A helical surface that mixes nonpolar side chains with charged ones poses a chemical problem: a binder must cover the greasy parts without stranding charges away from water. The target here is the retrovirus-related Pol polyprotein from transposon TNT 1-94, from Pentapetalae, possibly a single domain of it, and the binder is a nanobody. Every binding effect and structure described here is computed, not measured.

Target sequence: MRQKHQGSTKVKRAQLQALRREFELLTMKEGEKVDIFLGRALSMVNKMKSNGENMEQSMVVSKILRSLTSKYNYIVCSIEESNDLSSLTLDELHGSLLVHEQRMQEQSVEEQVLKISQDESLGQGRG

Starting nanobody: QVQLQESGGGLVQAGGSLRLSCAASGSTSSISAMGWYRQAPGKEREQVAGILRSGRTLYADSVKGRFTISRDNDTVYLQMNSLKPEDTAVYYCAALARVSPTTRLYSDYWGQGTQVTVSS

This is the structural model for those sequences.
């Protein structure tokens, strides 16, 4: 009984240390979608909690903000200056990131459609 | 409810200067940041410069030392000096605003864009 608990505790501590290193290295990849990145981050957080890590939401939010690519700098800097970090929820952060991602994608699609339309109006071929 | 109106784009020779302006109207008290993004044909939209409510400024590395952002009330200006052909793009004014006082959600507002063309 006591030896099993000590062995399980030792294994959990070793796993937690590996998870902490992995979490420290977590970054959003170029071109990665917000949902995919947050899914990876939350998967690591859940594993760390299962191994005894106490993770406040504010610590997770701060790590996500530090790990985003530079196209989110507007949101990151605005949140940091508003002092929202201590009370910002993951759902609120996720929502703002999704809105920003969607707006940037909508503009890219419109630009591509305009290019195709210009090619068709000037030439017989397809652009 | 924020509306943005850009002006000041045009054609200029390499080495020249242009000054862009963007006037915000509507619910401007909710704005936390304003600035410019740009998009060249076939490229993703990228941040150029921004100014936060505090007055803190942000610049892309590619424009540091050449571009200066400033704010006068609800109008933001981008002074673009030493322009290069690589700066050719549609420049979009953007504002980041809180959705409401009780939520911490942010939404983007965009202008229609102004063309900047730098000839060599």
């Amino acid at each position: 009984m006591r030896q099993k608990h000590q062995g399980s505790t030792k294994v959990k501590r070793a796993q937690l240390q590996a998870l902490r290193r992995e979490f420290e290295l977590l970054t959003m990849k170029e071109g990665e979608k917000v949902d995919i990145f947050l899914g990876r981050a939350l998967s690591m957080v859940n594993k760390m909690k299962s191994n005894g890590e106490n993770m406040e939401q504010s610590m997770v939010v701060s790590k996500i903000l530090r790990s985003l690519t530079s196209k989110y700098n507007y949101i990151v800097c605005s949140i940091e200056e508003s002092n929202d970090l201590s009370s910002l929820t993951l759902d609120e952060l996720h929502g703002s990131l999704l809105v920003h991602e969607q707006r940037m994608q909508e503009q890219s699609v419109e630009e591509q459609v305009l290019k195709i339309s210009q090619d068709e109006s000037l030439g017989q071929g397809r652009g | 409810q924020v509306q943005l109106q850009e002006s000041g784009g045009g054609l200029v020779q390499a080495g020249g200067s242009l000054r862009l302006s963007c006037a915000a109207s509507g619910s401007t008290s909710s704005i936390s940041a304003m600035g410019w993004y740009r998009q060249a044909p076939g490229k993703e939209r990228e941040q150029v410069a921004g100014i936060l409510r505090s007055g803190r400024t942000l610049y892309a590395d590619s424009v540091k030392g050449r571009f200066t952002i400033s704010r006068d009330n609800d109008t933001v200006y981008l002074q673009m000096n030493s322009l290069k052909p690589e700066d050719t793009a549609v420049y979009y004014c953007a504002a980041l605003a809180r959705v409401s006082p009780t939520t911490r959600l942010y939404s983007d507002y965009w202008g229609q864009g102004t063309q900047v063309t730098v000839s060599s």

Numbering is sequential along each chain, with no antibody scheme. The nanobody's CDR1 and CDR2 loops meet the target helix carrying Y74, C77, S78 and E81, while CDR3 reaches toward target D84, L88 and H100. Substitutions are always in the nanobody, and each design is compared with the parent, the best design so far.

## Design 1: positions 52 and 108

Problem: What follows from L52->F in CDR2 and D108->E in CDR3?

Solution: The pair is predicted to weaken binding, and the parent stays. Binder L52 rests on target C77 and E81, while binder D108 hydrogen-bonds to target H100 and R103. Both replacements are larger, but the variant has no reliable pose to show whether either fits.

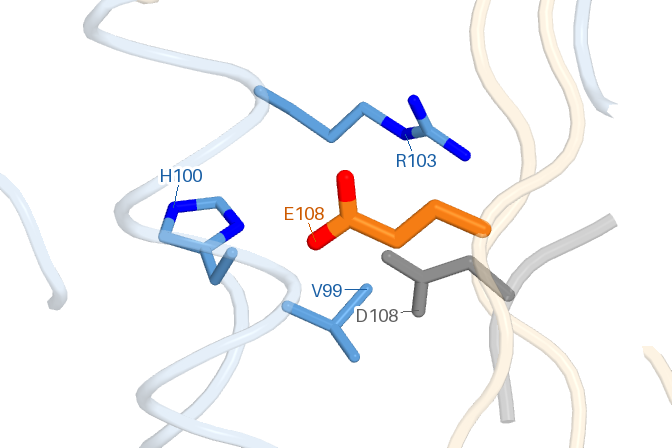
D108->E near target V99, H100 and R103, with the old side chain gray, the new one orange and the target's residues blue. Each close-up shows one of several predicted models, with close polar atoms joined by dashes; only those that persist from model to model count as bonds in the text.

## Design 2: positions 32 and 58

Problem: How do S32->Y in CDR1 and L58->H in CDR2 fare?

Solution: They are predicted to weaken binding greatly and are dropped. In the parent, serine hydrogen-bonds to target S78 and leucine lies against target C77. Added bulk or added polarity could disturb these contacts, though the new arrangement is too uncertain to tell.

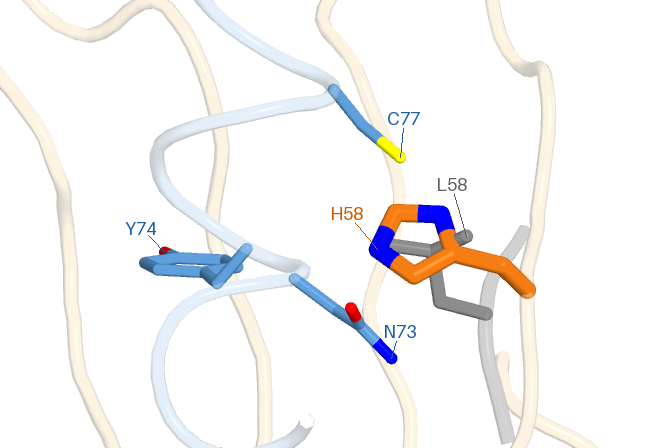
L58->H beside target N73, Y74 and C77.

## Design 3: positions 52 and 104

Problem: What if L52->F accompanies R104->W in CDR3?

Solution: Predicted binding is far weaker, so the parent stands. Binder R104 forms a salt bridge with target D84, hydrogen-bonds to S87 and packs against L88 and E92. Tryptophan cannot supply that charge, but without a dependable pose neither substitution can be singled out.

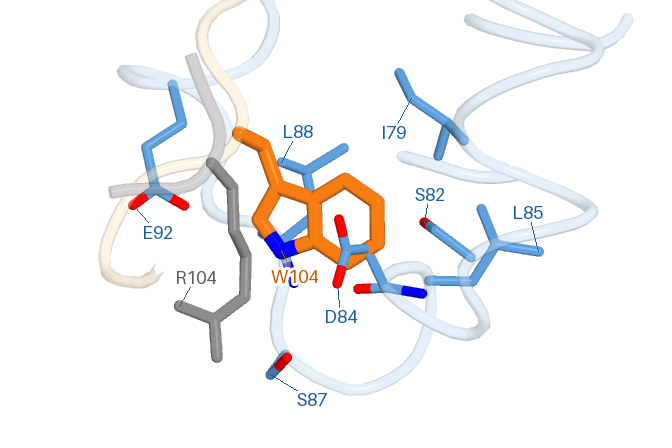
R104->W, laid onto the parent's pose, near target D84, S87, L88 and E92.

## Design 4: positions 58 and 106

Problem: What comes of larger side chains, L58->Y in CDR2 and Y106->W in CDR3?

Solution: This design is predicted to weaken binding and is set aside. Binder Y106 packs against target I79 and hydrogen-bonds to S82 and D84. Tryptophan lacks its hydroxyl, and tyrosine at 58 may crowd target C77, but no convincing pose emerges to test either idea.

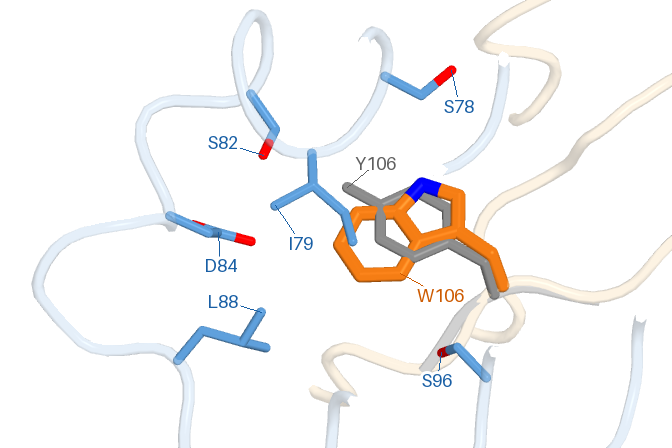
Y106->W near target I79, S82, D84 and S96.

## Design 5: positions 32 and 52

Problem: How does S32->Y behave alongside L52->T?

Solution: Binding is predicted to weaken, and neither substitution is kept. Tyrosine replaces the small partner of target S78, and threonine shortens the side chain against target C77 and E81. The variant's placement is unresolved, leaving the cause open.

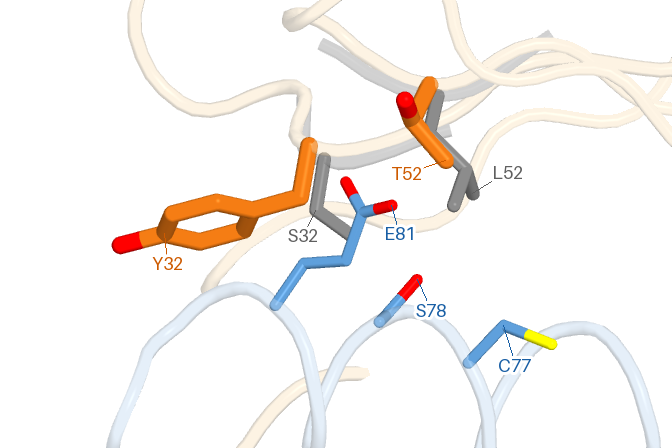
L52->T and S32->Y, laid onto the parent's pose, near target C77, S78 and E81.

## Design 6: positions 104 and 107

Problem: What do R104->F and S107->I, both in CDR3, do?

Solution: They are predicted to strengthen binding, and this design becomes the parent. Binder F104 gives up the salt bridge to target D84 but still packs against D84, L88 and E92, and its backbone now bonds to S96. Binder I107 lies against target V99 and R103, where serine only grazed V99. The framework also gains hydrogen bonds to target N73 and Y74. Added nonpolar contact plausibly outweighs the lost charge pair, though the substitutions share the credit.

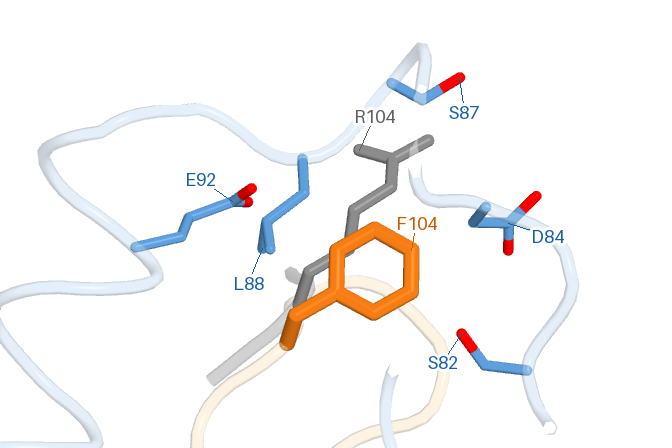
R104->F among target D84, S87, L88 and E92.

## Design 7: position 33

Problem: Does A33->V in CDR1 matter on its own?

Solution: It is predicted to strengthen binding and is carried forward. Both side chains touch target Y74, and valine's extra methyl groups may fit the ring more snugly. Elsewhere, binder R56 gains a salt bridge to target E81 while a few contacts lapse, including binder I107 with target V99, so the contacts explain the gain only partly.

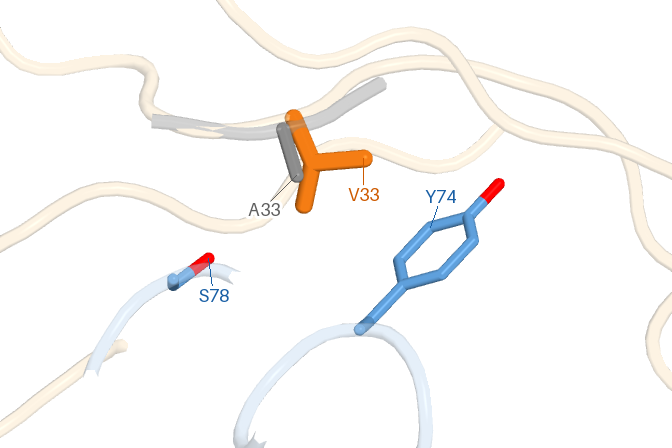
A33->V beside target Y74 and S78.

## Design 8: positions 58 and 96

Problem: What is the effect of L58->I with L96->H in CDR3?

Solution: A large loss of binding is predicted, and the parent remains. Binder L58 spans target N73, Y74 and C77, whereas isoleucine reaches only C77. Histidine at 96 keeps target Y74 but loses I75, and the backbone of binder G35 loses its bond to Y74. Together the substitutions seem to loosen the enclosure around that tyrosine.

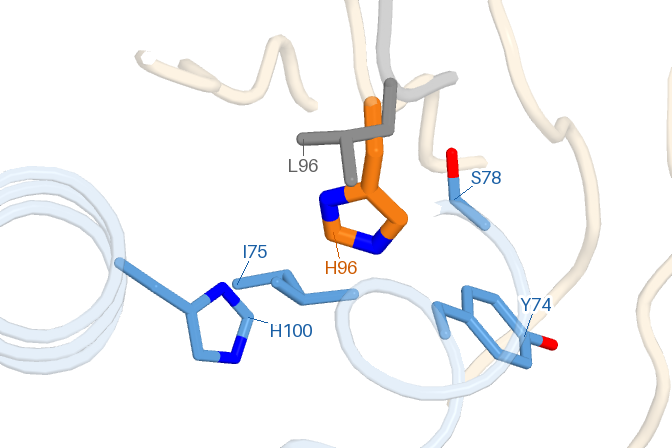
L96->H near target Y74, I75, S78 and H100.

## Design 9: positions 52 and 106

Problem: What happens when L52->A and Y106->F trim two side chains?

Solution: The combination is predicted to strengthen binding, making it the new parent. Binder A52 keeps target E81 and releases C77, while binder V33 gains contact with C77 and S78. Binder F106 packs against target I75, S78 and I79 just as the parent's tyrosine does, so the hydroxyl appears dispensable here. Closer seating of CDR1 may offset binder D108's lost hydrogen bond to target H100, although neither substitution is tested alone.

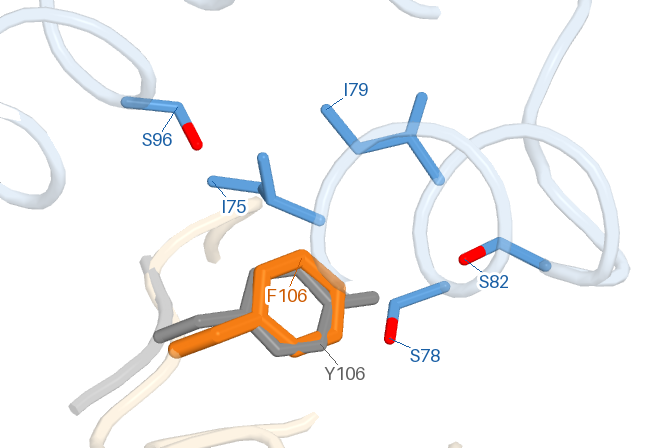
Y106->F against target I75, S78 and I79.

## Design 10: positions 58 and 105

Problem: Where do L58->V and L105->M in CDR3 lead?

Solution: They lead to weaker predicted binding and are discarded. Methionine preserves leucine's contacts with target S96 and V99, but valine has no lasting hold on target N73, Y74 or C77. Its short reach is the likelier cause.

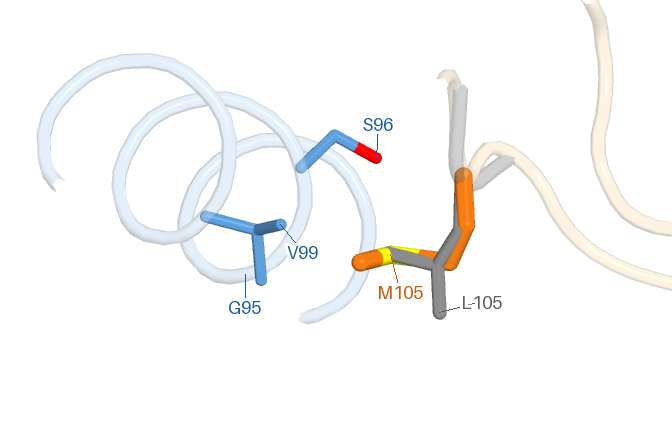
L105->M near target G95, S96 and V99.

## Design 11: positions 32 and 104

Problem: How does the parent respond to S32->V and F104->L?

Solution: The pair is predicted to weaken binding, so the parent is retained. Valine packs against target S78 and E81 but cannot make serine's hydrogen bond to S78. Leucine keeps target L88, exchanging D84 and L85 for I79 and S96. Either the missing hydroxyl or the missing ring could be responsible.

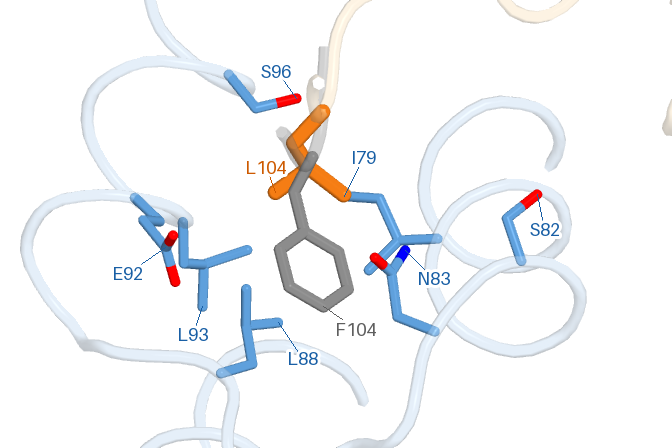
F104->L near target I79, L88 and S96.

## Design 12: position 50

Problem: What does G50->H in CDR2 bring?

Solution: It is predicted to weaken binding and is not adopted. Glycine hardly meets target Y74, while histidine packs against N73, Y74 and C77. However, binder L58 loses Y74 and C77, and binder R56 loses C77. The new ring apparently displaces neighbours that already cover this surface.

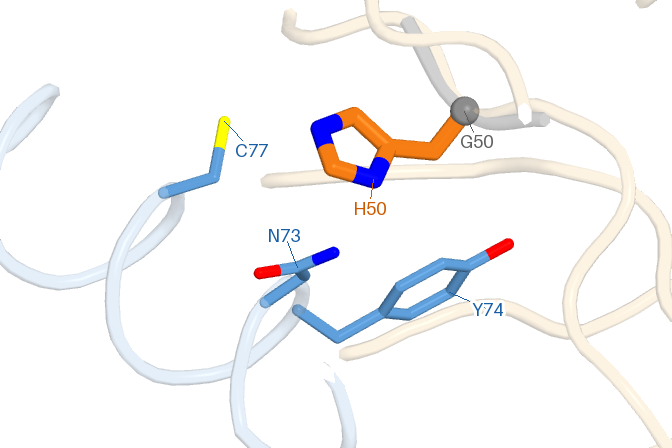
G50->H beside target N73, Y74 and C77.

## Design 13: positions 56 and 106

Problem: What results from R56->V in CDR2 with F106->L?

Solution: Predicted binding falls sharply, and the parent stays. Binder R56 forms salt bridges with target E80 and E81, whereas uncharged valine only brushes E81. Leucine at 106 keeps target I75 and S78 and gains a backbone bond to S96, but misses I79. Lost charge pairing and thinner packing may both contribute.

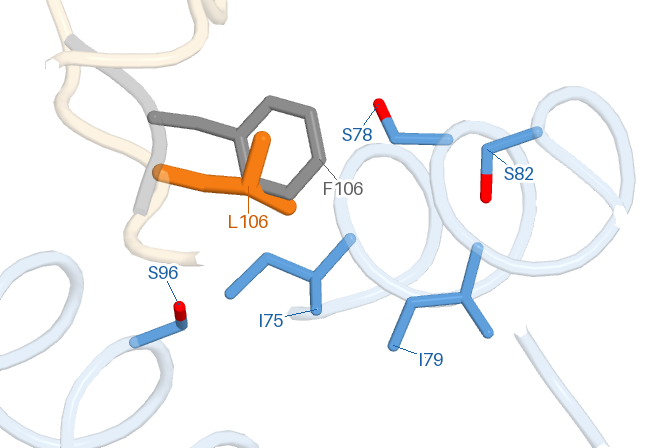
F106->L near target I75, S78, I79 and S96.

## Design 14: position 107

Problem: What is one methylene worth in I107->V?

Solution: Predicted binding is essentially unchanged, and the parent keeps isoleucine. Both side chains rest against target R103, suggesting that the smaller one suffices for this contact.

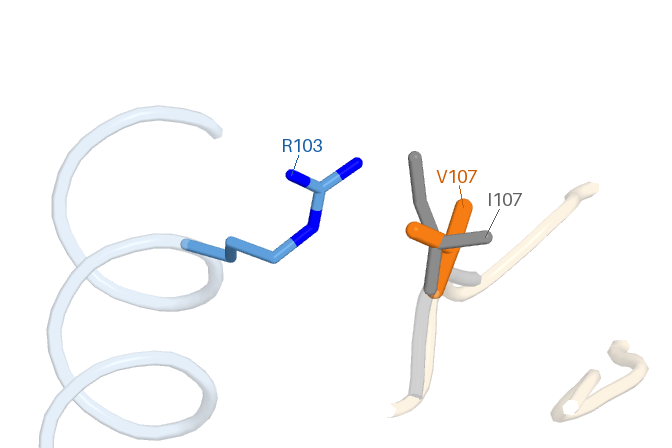
I107->V beside target R103.

## Design 15: positions 50 and 56

Problem: What do two lysines in CDR2, G50->K and R56->K, do?

Solution: They are predicted to weaken binding severely and are left behind. Lysine at 56 keeps the charge facing target E80 and E81 but lacks arginine's broad hydrogen-bonding group. At 50, it puts bulk and charge near target Y74. Crowding there would agree with design 12, but no trustworthy pose confirms it.

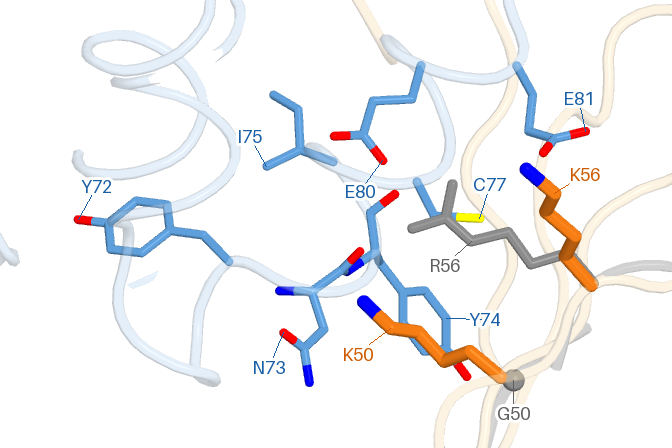
R56->K and G50->K, laid onto the parent's pose, near target Y74, C77, E80 and E81.

## Design 16: positions 58 and 108

Problem: How does L58->M fare with the charge reversal D108->R?

Solution: The pair leaves predicted binding about level, so the parent continues. Methionine covers target N73, Y74 and C77 as leucine does. Binder D108's salt bridge with target R103 gives way to a hydrogen bond from arginine to target Q107. Both positions seem to have some latitude, unless opposing effects cancel.

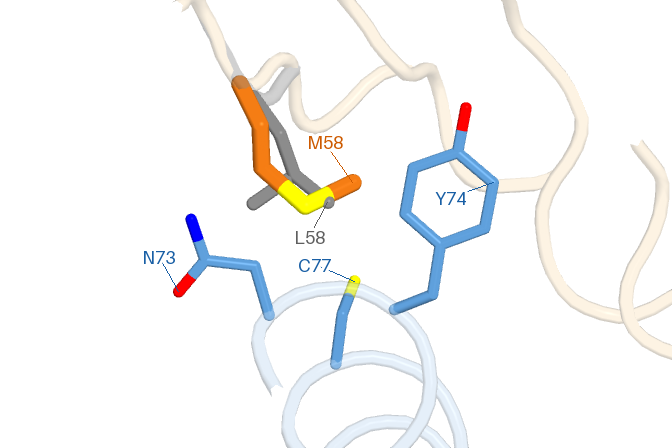
L58->M against target N73, Y74 and C77.

## Design 17: position 33

Problem: What happens when V33->A restores the starting residue?

Solution: The reversal is predicted to weaken binding greatly, and valine stays. Binder V33 touches target Y74, C77 and S78, and with alanine the complex has no reliable pose. Valine may matter more now that the binder's position 52 is also small.

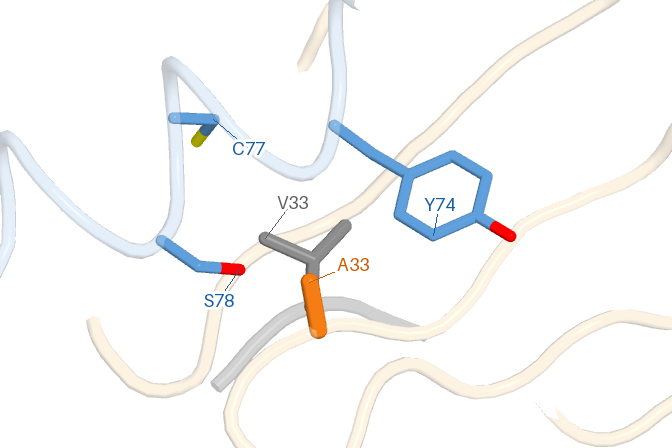
V33->A near target Y74, C77 and S78.

## Design 18: positions 98 and 106

Problem: What follows from R98->P and F106->I in CDR3?

Solution: Weaker binding is predicted, and the parent is unchanged. Proline loses arginine's salt bridge to target D84 and makes no persistent contact. Isoleucine keeps target I75 and gains a backbone bond to S96, but loses S78 and I79. Binder V33 and G35 also release target Y74, so the cost may extend beyond the loop.

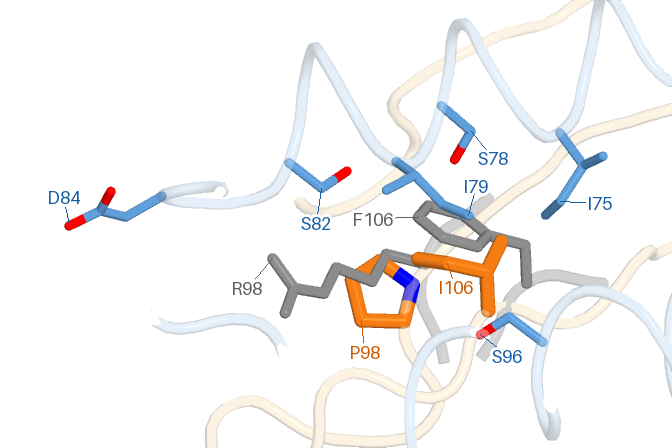
F106->I and R98->P near target I75, S78, I79 and D84.

## What this target asks of a binder

Design 9 is the best overall, carrying A33->V, L52->A, R104->F, Y106->F and S107->I. It is predicted to bind far more strongly than the starting nanobody, with moderate confidence in the modelled interface.

Final nanobody: QVQLQESGGGLVQAGGSLRLSCAASGSTSSISVMGWYRQAPGKEREQVAGIARSGRTLYADSVKGRFTISRDNDTVYLQMNSLKPEDTAVYYCAALARVSPTTFLFIDYWGQGTQVTVSS

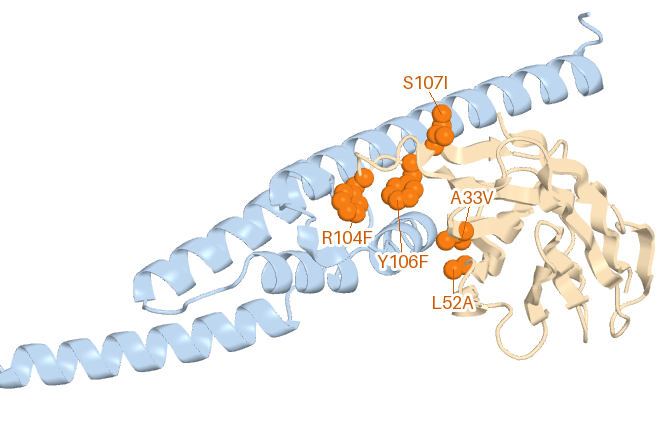
The whole final complex, with the target pale blue, the binder pale orange and the side chains that differ from the start as orange spheres.

The predictions favor a close nonpolar fit around target Y74 and C77. The clearest evidence, from single substitutions, is for binder valine at 33 and glycine at 50. Paired substitutions suggest alanine at 52, leucine or methionine at 58, and leucine at 96.

In the binder's CDR3, they favor phenylalanine at 104 against target L85 and L88, phenylalanine at 106 against target I75 and I79, and isoleucine or valine at 107. Polar partners worth keeping are binder S32 for target S78, binder R56 for target E80 and E81, and binder R98 for target D84, although none is tested alone.

The predictions argue against crowding binder positions 50 and 52, shrinking 33, placing short branched side chains at 58, or giving up the rings at 104 and 106 and the arginines that face the target's acidic residues.